# A nanobody against an Enterococcus HNH endonuclease signature motif containing protein

The target is an HNH endonuclease signature motif containing protein from Enterococcus, and the sequence used may be one domain of it.

Target sequence: MDRRGGWNRGKKTGPRKTENRNSLPIGSETVFRGVIHIKTKRGKWEPKHRWLWEQECGPIPDKHIVVFRDGDKNNVVIENLMLVTRHELAILNKKKMLDVPNQYRETAILTGKIMAKSLERGKEIGL

Starting nanobody: QVQLQESGGGLVQAGGSLRLSCAASGSISSFARTDWDRQAPGKQRELVATIIWNGDTDYADSVKGRFTISRDNAKNTVYLQMNSLKPEDTAVYYCNASGLRNPYSVAYYWGQGTQVTVSS

This is the structural model for those sequences.
């Protein structure tokens, strides 16, 4: 049994392909623009990976995003999630560090975090 | 290093009440989620109640209206108030928590359990 039991965590209760999404029970899932969303209350759908992070790890800090360690947006499990700052993501994108096979993606993200930290240290000491 | 310790279990007659405590050696307010699970002999472990960082709670259907989870940040303790106890509530009750170990990973913490026995 996963940590939240089975009552709202299963993927088999995804929304119907009908237009009546408001009638779906809480915990229903859909895919919107390639990202799994979960119904968390009446009239509210959230990206499942962001919702899962907040359930397990607490509120997402300002200027942070939740990313997939392996790059697979369908692999929504807490072990596959991590935080990056928008600054770190900008570095990763500018240097194309995520243009790697999925098995190296987490290493690339961690390298980008180190680079971001080095740049901030350089600004603090004026080098 | 965070440690969890359950207490408050014991023997009680059906219809009675118990209050379980889960004390943490670190700050309980740093946990994103705290759960109470239970396991009866020969049965699978099941989730009973959850409280998360924003105060939201959730309960298994079998205990809704009878059990209440709460948190006291000043005492670093999460409680499970169990009312209208039934023999089927007999189990070892476990406290579990999760939170950030660092910005890269979640940490999970487990207690050793406390026995609750409800006699008919």
């Amino acid at each position: 049994m996963d940590r939240r039991g089975g009552w709202n965590r299963g993927k088999k209760t995804g929304p119907r392909k009908t237009e009546n999404r408001n009638s779906l029970p809480i915990g229903s899932e859909t895919v919107f623009r390639g990202v799994i969303h979960i119904k968390t209350k009446r009239g509210k759908w959230e990206p499942k990976h962001r919702w899962l992070w907040e359930q397990e790890c607490g509120p997402i800090p300002d200027k942070h995003i939740v990313v997939f360690r392996d790059g697979d947006k369908n692999n929504v499990v807490i072990e596959n999630l991590m935080l990056v700052t928008r600054h770190e993501l900008a570095i990763l994108n500018k240097k194309k560090m995520l243009d790697v096979p999925n098995q190296y993606r987490e290493t690339a993200i961690l390298t980008g975090k180190i680079m971001a930290k080095s740049l901030e240290r350089g600004k603090e000491i004026g080098l | 290093q965070v440690q969890l310790q359950e207490s408050g279990g014991g023997l009680v007659q059906a219809g009675g009440s118990l209050r379980l405590s889960c004390a943490a050696s670190g700050s309980i307010s740093s946990f994103a989620r705290t759960d109470w699970d239970r396991q009866a002999p020969g049965k699978q472990r099941e989730l009973v109640a959850t409280i998360i960082w924003n105060g939201d709670t959730d309960y298994a259907d079998s205990v809704k209206g009878r059990f209440t989870i709460s948190r006291d940040n000043a005492k670093n303790t999460v409680y499970l108030q169990m009312n209208s106890l039934k023999p089927e509530d007999t189990a070892v009750y476990y406290c579990n928590a999760s939170g950030l170990r660092n910005p890269y990973s979640v940490a999970y913490y487990w207690g050793q359990g406390t026995q609750v026995t409800v006699s008919s």

Every structure and outcome below was computed rather than measured: the effect of each change was inferred from how a structure prediction model rated the resulting interface. Residues are numbered sequentially along each chain as shown.

## CDR1 and CDR2 against the E54–P59 stretch

Round 1 changed two CDR2 residues of the starting design, W53Y/D58N. The pair was disfavored by the calculation, so the starting design stayed the working design. In that design, the binder's W53 side chain hydrogen-bonded to the backbone of the target's E54 and lay against the target's G58 and P59, while D58 had no lasting contact with the target. The model could not place the new pair reliably, so no replacement contacts can be read. Tyrosine is also aromatic but smaller than tryptophan, which may have cost some of that surface, though D58N could have contributed too.

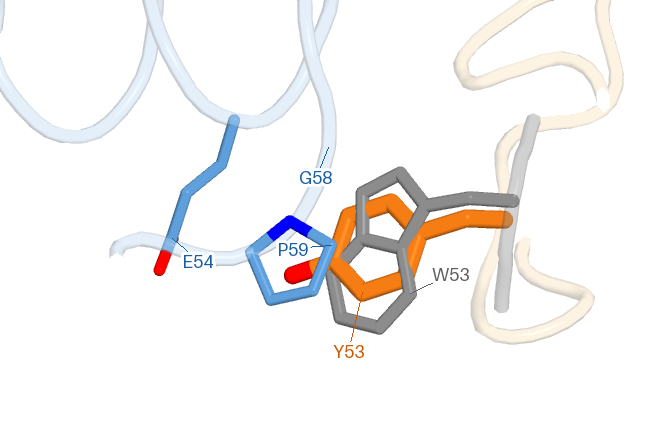
Close-up of the binder's W53Y change, old side chain in gray and new one in orange, with the target's E54, G58 and P59 in blue. The close-ups each come from a single predicted structure, whose polar contacts are dashed; the discussion ignores those that don't recur across predictions.

Round 2 paired D35A in CDR1 with D58L in CDR2. Predicted binding was weaker than for the working design, which was kept. D35 had only a glancing contact with the target's R3, and D58 had none that persisted. The variant's pose was again too uncertain to interpret. Both changes remove a negative charge, and this target is rich in lysine and arginine, so lost attraction is a plausible reason, but the contacts do not prove it.

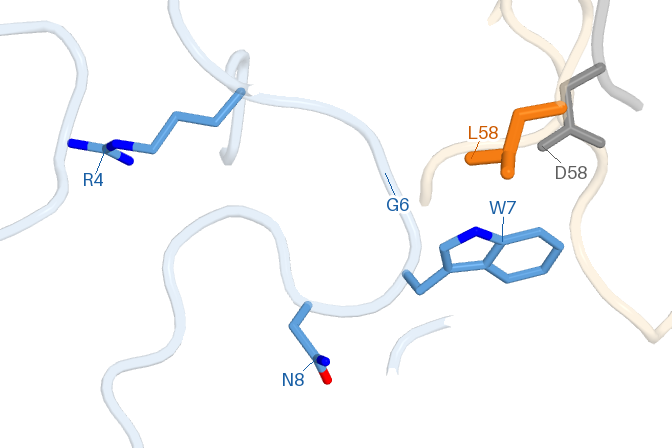
Close-up of the binder's D58L change, with the target's R4, G6, W7 and N8 drawn.

Round 3 was Y59R/Y108H, one change in CDR2 and one in CDR3. Together they were predicted to impair binding, and the working design did not change. Y59 had no steady partner on the target, and Y108 made only light contact with the target's R3, E56 and I78. With such slim contacts before and no dependable pose after, the model gives no clear reason for the drop, nor does it show which change mattered more.

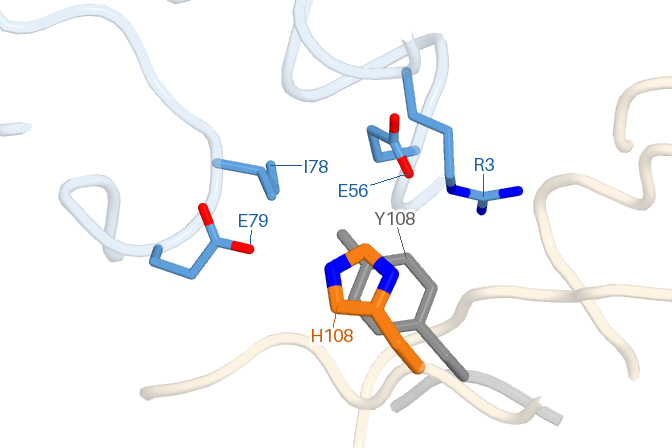
Close-up of the binder's Y108H change, with the target's R3, E56, I78 and E79 drawn.

## CDR3 against E56, C57 and the L83–K113 side

Round 4 changed two CDR3 serines, S98R/S105V. The calculation saw no clear difference from the working design, which was retained. S98 had hydrogen-bonded to the target's E56, both to its backbone and to the residue beyond it. R98 instead formed a salt bridge with E56 and packed against it, as opposite charges would allow. But the binder shifted in the model: Y104 lost its backbone hydrogen bond to the target's R69, and V106 lost its packing on C57 and I78. The new salt bridge may simply have been offset by those losses.

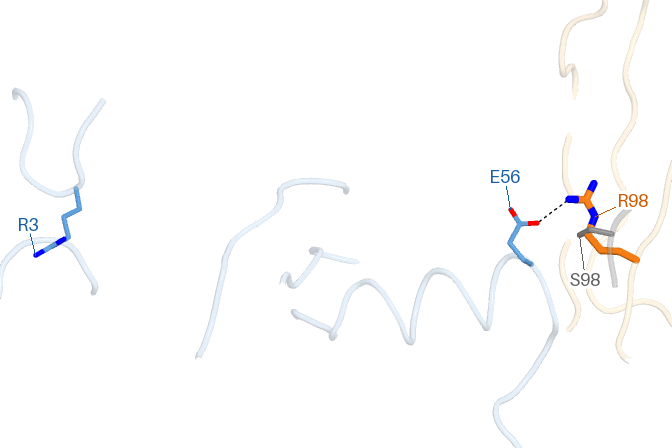
Close-up of the binder's S98R change, with the target's R3 and E56 drawn.

Round 5 combined G99R with P103E, both in CDR3. The modelled interaction got stronger, and this pair became the working design. Position 99 made only slight contact with the target's E56 before and after. Position 103 changed far more: the proline had just brushed the target's W53 and L83, whereas E103 packed on L83, shared a backbone-to-backbone hydrogen bond with it and formed a salt bridge with K113. It also sat near the target's E88, a like charge. The pose moved again, and V106 no longer packed on I78. The salt bridge is a reasonable candidate for the gain, but the round does not separate the two changes.

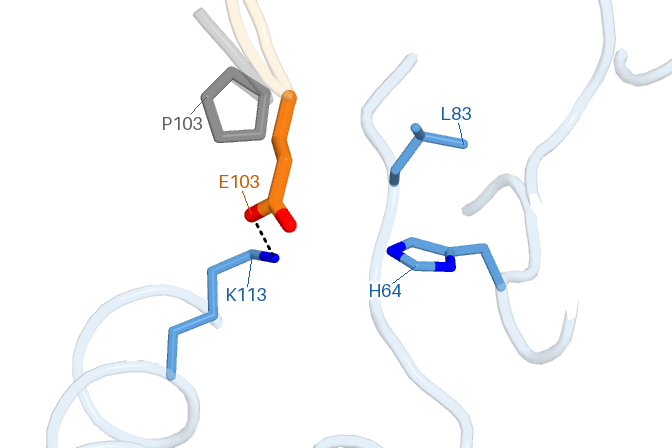
Close-up of the binder's P103E change, with the target's H64, L83 and K113 drawn.

Round 6 tried L100F/V106Q, again in CDR3. Predicted binding was far weaker, and the working design stayed in place. L100 had packed on the target's W53 and C57, and V106 had lightly touched E56, C57 and I78. No trustworthy pose came back for the variant. Glutamine is polar where valine offered a greasy surface near C57 and I78, which may have hurt, but the larger phenylalanine at position 100 could equally be to blame.

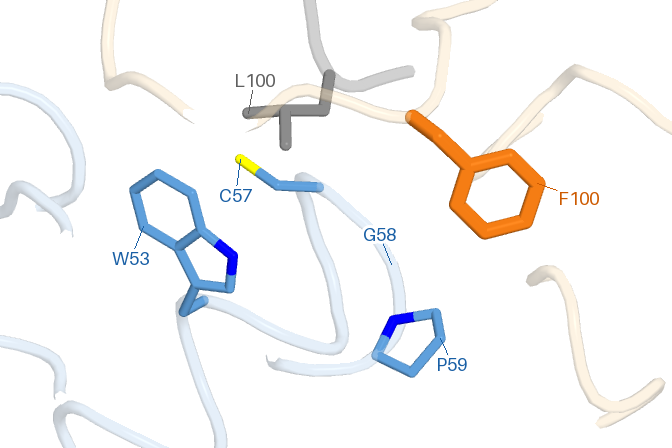
Close-up of the binder's L100F change, with the target's W53, C57, G58 and P59 drawn.

## CDR2 position 50 and the tip of CDR3

Round 7 was a single change, T50R, in CDR2. It was favored by the calculation and was carried forward into the working design. Neither the threonine nor the arginine held a steady contact with the target. The visible differences lay elsewhere: S98 regained its hydrogen bond to the target's E56, and V106 again packed on I78. Because T50R stood alone, the predicted gain belongs to it, but the contacts do not show how it arises.

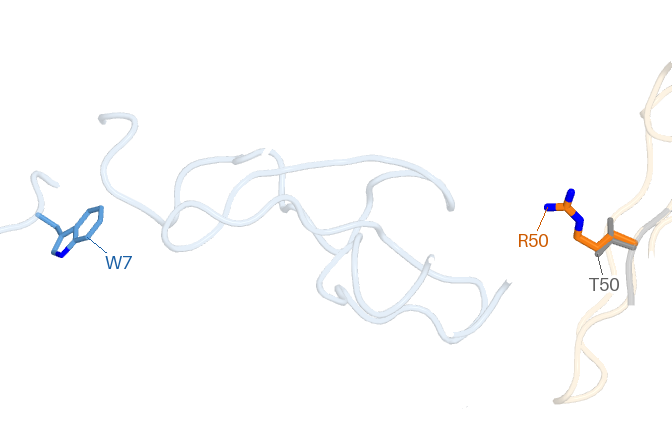
Close-up of the binder's T50R change, with the target's W7 drawn.

Round 8 tested Y104H in CDR3. Predicted binding was about the same, so the working design was left as it was. Y104 made a backbone hydrogen bond to the target's R69 and packed on M82, L110 and K113. H104 kept the hydrogen bond, which comes from the backbone, and kept M82, but lost L110 and K113. The smaller histidine ring probably reaches less of the surface, yet that loss carried little predicted cost.

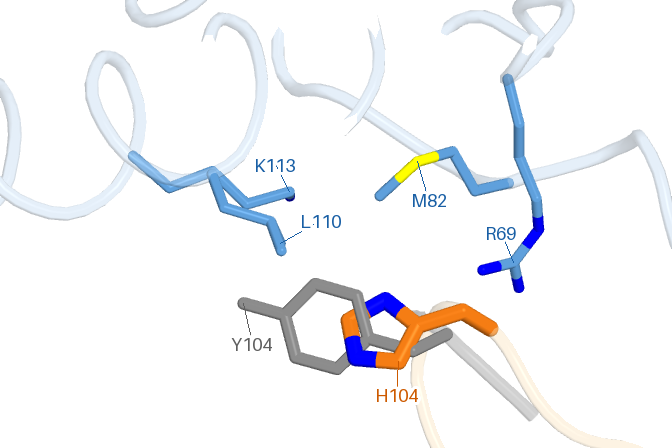
Close-up of the binder's Y104H change, with the target's R69, M82, L110 and K113 drawn.

Round 9 joined A32V in CDR1 to W53K in CDR2. The modelled interaction became much weaker, and the working design was unchanged. A32 had packed on the target's C57; the binder's W53 had hydrogen-bonded to the backbone of E54 and packed on E54, G58 and P59. The variant had no reliable pose. Lysine, like the tyrosine tried earlier, cannot match tryptophan's large aromatic surface, but A32V may share the blame.

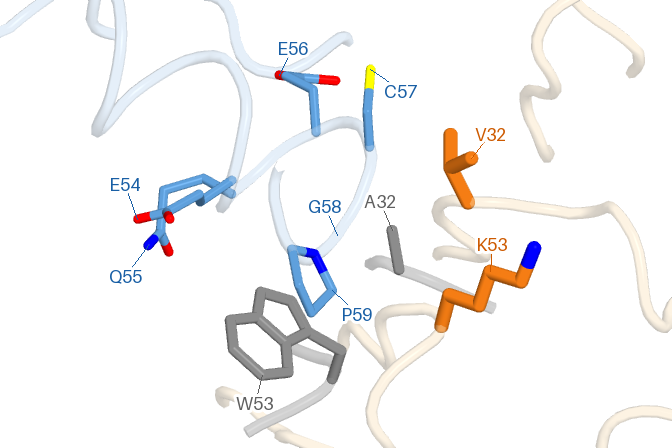
Close-up of the binder's A32V/W53K changes, with the target's E54, Q55, E56, C57, G58 and P59 drawn.

Round 10 put proline back at one CDR3 position, E103P, while keeping R99 and R50. The calculation rated it about level with the working design, which still held E103. The glutamate had hydrogen-bonded to the target's H64, formed a salt bridge with K113 and packed on L83, with E88 close by. Only the backbone-to-backbone hydrogen bond with L83 survived. Repulsion from E88 may have cancelled much of what the glutamate gained. The result also cautions against crediting the earlier G99R/P103E improvement to the salt bridge.

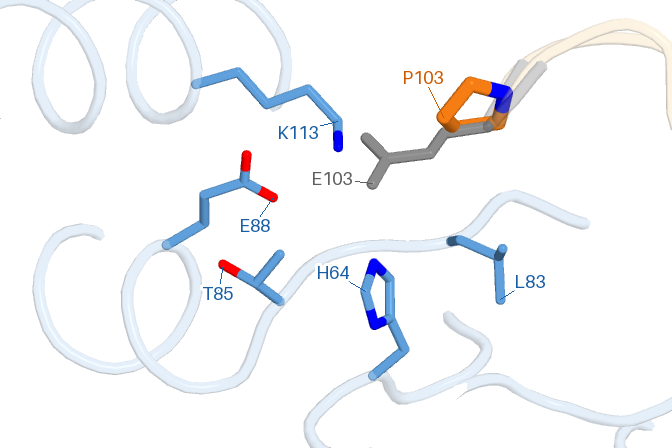
Close-up of the binder's E103P change, with the target's H64, L83, T85, E88 and K113 drawn.

Round 11 was S105N in CDR3. Binding was predicted to be essentially unchanged, and the working design stood. Serine and asparagine alike made only fleeting contact with the target's R69. Both are small, polar and uncharged, so a similar result is unsurprising.

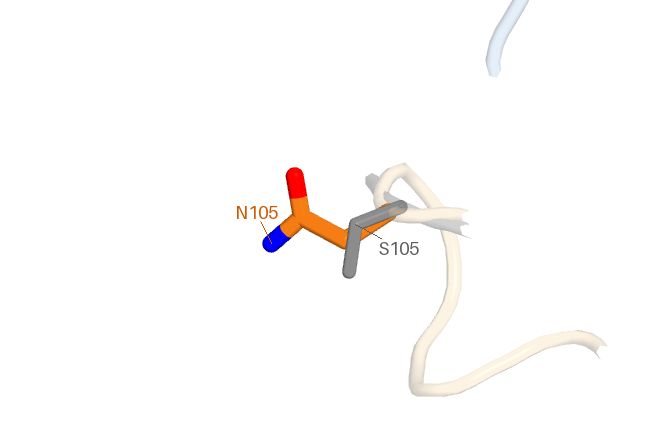
Close-up of the binder's S105N change, where no target residue is near enough to be drawn.

## CDR1 against E56 and C57

Round 12 combined R33N in CDR1 with Y108M in CDR3. The pair was predicted to impair binding, leaving the working design as before. R33 had formed a salt bridge with the target's E56. N33 made a side-chain hydrogen bond to the backbone of Q55 instead, since an uncharged residue cannot replace a salt bridge. R50 took up the pairing with E56, but S98 lost its hydrogen bond there and V106 lost I78. M108 also gave up the slight contact that Y108 had with E56 and I78, so the drop cannot be pinned on R33N alone.

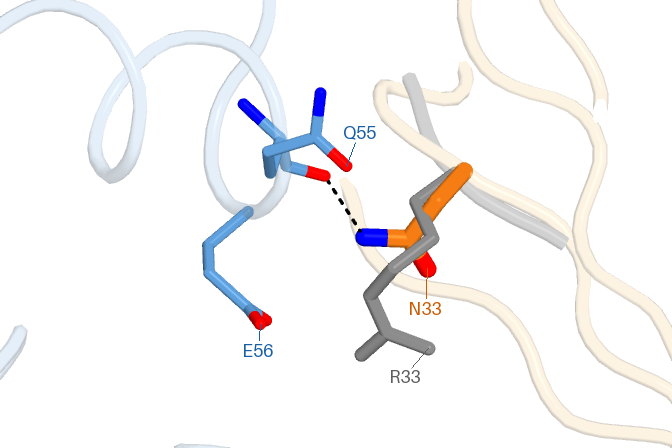
Close-up of the binder's R33N change, the old binder laid onto the new pose, with the target's Q55 and E56 drawn.

Round 13 was A32K, alone, in CDR1. Predicted binding fell sharply, and the change was not kept. A32 had packed only on the target's C57, whereas K32 packed on E56, C57 and G58. On paper that is more contact, and the one listed loss was E103's hydrogen bond to H64. The contacts therefore do not account for so large a drop; the lysine's greater bulk is one possible cause.

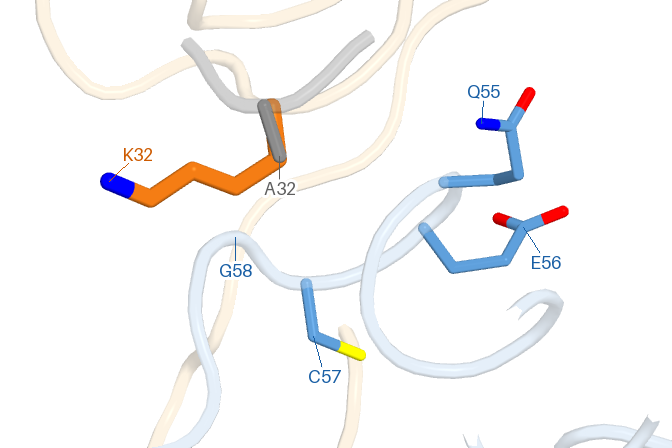
Close-up of the binder's A32K change, with the target's Q55, E56, C57 and G58 drawn.

Round 14 tried A32Y with Y104L, in CDR1 and CDR3. The calculation strongly disfavored the pair, and the working design remained. The alanine's packing on C57 and the tyrosine's contacts with R69, M82, L110 and K113 could not be compared with anything, because the variant's pose was unreliable. Y104 had tolerated histidine, so the bulky residue at position 32 is a suspect, but leucine at 104 was not tested alone.

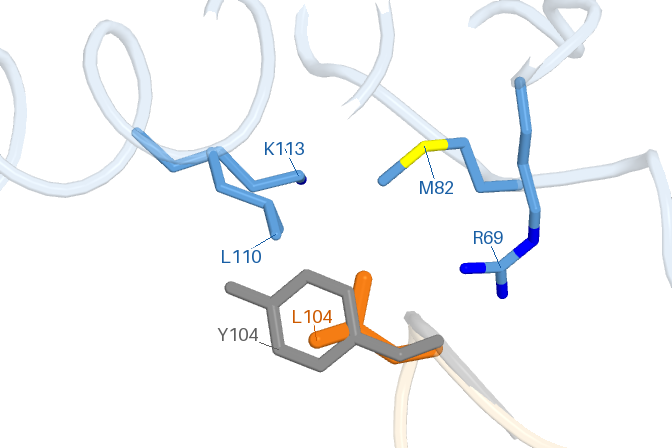
Close-up of the binder's Y104L change, with the target's R69, M82, L110 and K113 drawn.

Round 15 was I52V/S105N, in CDR2 and CDR3. No meaningful shift in predicted binding followed, and the working design was retained. Isoleucine and valine both packed on the target's Q55, as two similar greasy side chains might. N105 lost the faint contact that S105 had with R69, again without visible consequence.

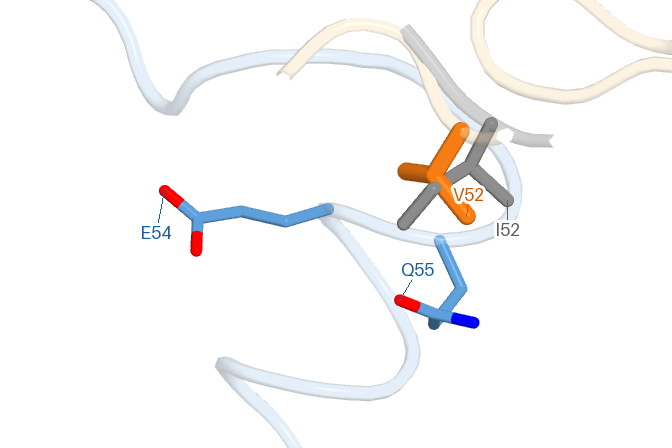
Close-up of the binder's I52V change, with the target's E54 and Q55 drawn.

Round 16 paired R33E in CDR1 with D58N in CDR2. The modelled interaction was far weaker, so neither change was adopted. R33 had its salt bridge with the target's E56, and D58 now packed on the target's K41. No dependable pose emerged. Glutamate would put a negative charge where the target already has one, a likely source of repulsion, while D58N removes a charge that suited K41.

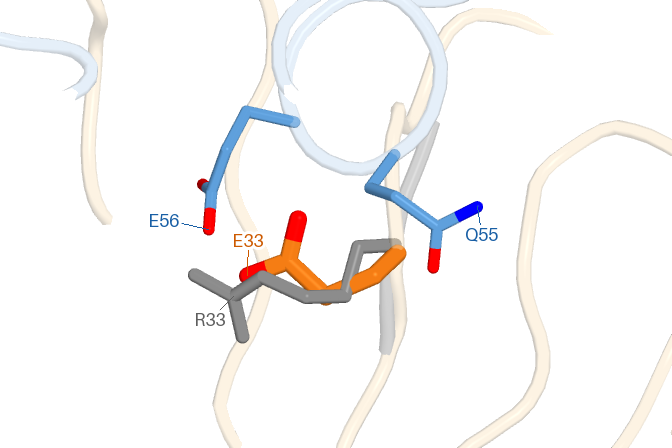
Close-up of the binder's R33E change, laid onto the earlier design's pose, with the target's Q55 and E56 drawn.

## CDR3 prolines and the CDR2 tryptophan

Round 17 introduced two prolines in CDR3, L100P/V106P. Predicted binding was stronger, and the pair entered the working design. P100 kept its packing on the target's C57 but gave up W53. P106 held C57 and I78 and added E56, while S98 also came to pack on E56. Proline is nonpolar, so it can still suit this greasy patch, but the two changes cannot be ranked against each other.

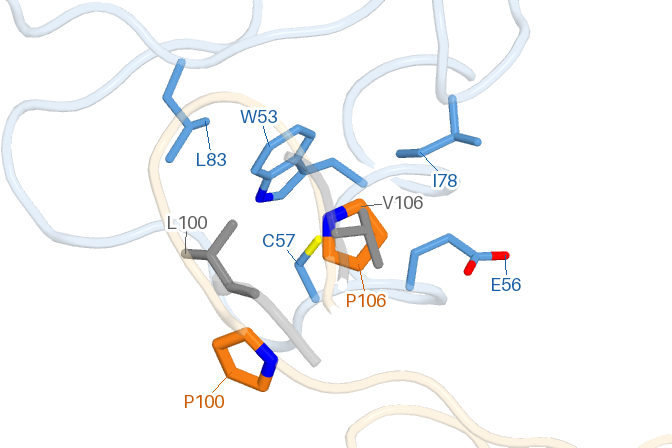
Close-up of the binder's L100P/V106P changes, with the target's W53, E56, C57, I78 and L83 drawn.

Round 18 was W53S in CDR2 with S105V in CDR3. It was predicted to weaken binding, and the working design was kept. The binder's W53 had hydrogen-bonded to the backbone of E54 and packed on G58 and P59; S53 only grazed those last two, as expected of so small a side chain. S98 lost its hydrogen bond to and packing on E56, and P106 lost E56 as well. Position 105 merely traded a faint contact with the target's W53 for one with R69.

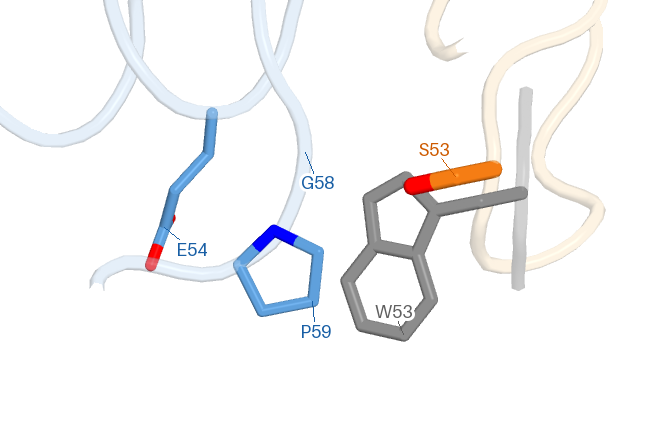
Close-up of the binder's W53S change, with the target's E54, G58 and P59 drawn.

## The final design

The best design overall was the one carrying T50R, G99R, L100P, P103E and V106P. Its predicted binding is far stronger than the starting design's, though the model is only moderately confident in the interface, and whether it binds in reality is unknown.

Final nanobody: QVQLQESGGGLVQAGGSLRLSCAASGSISSFARTDWDRQAPGKQRELVARIIWNGDTDYADSVKGRFTISRDNAKNTVYLQMNSLKPEDTAVYYCNASRPRNEYSPAYYWGQGTQVTVSS

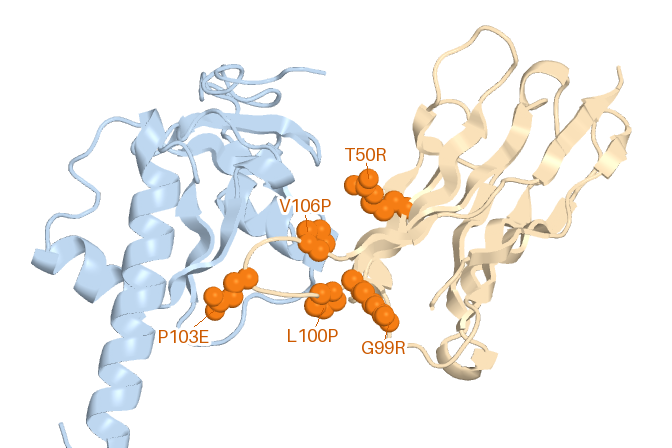
The whole final complex, target in pale blue and binder in pale orange, with the side chains that differ from the start as orange spheres.

## What this target wants from a binder

The predictions favor a binder centred on the target's E54–P59 stretch. At position 53, they favor tryptophan, which pairs a hydrogen bond to E54's backbone with packing on G58 and P59. Tyrosine, lysine and serine all did worse there, though always alongside another change. At position 33, a positive charge facing E56 looks best; asparagine and glutamate came out behind, also in pairs. Position 32 appears to need a small residue against C57: lysine alone was strongly disfavored, and valine and tyrosine fared badly in company.

In CDR3, S98 holds E56 by hydrogen bonds, and arginine there brought no clear gain. Positions 100 and 106 face C57 and suit compact, nonpolar side chains, with proline at both the favored combination. The phenylalanine and glutamine pair is one to avoid. Arginine at position 50 is the clearest single gain, even without a contact to explain it.

Other positions look more forgiving. Position 103 accepted glutamate or proline, 104 accepted histidine, and 52 and 105 took conservative swaps with little predicted effect. D58 is best left acidic for now, since every round that replaced it lost ground, but never on its own. D56, which packs on K41 and forms a salt bridge with R42 in the final model, was never varied; keeping its negative charge is a sensible default rather than a tested lesson.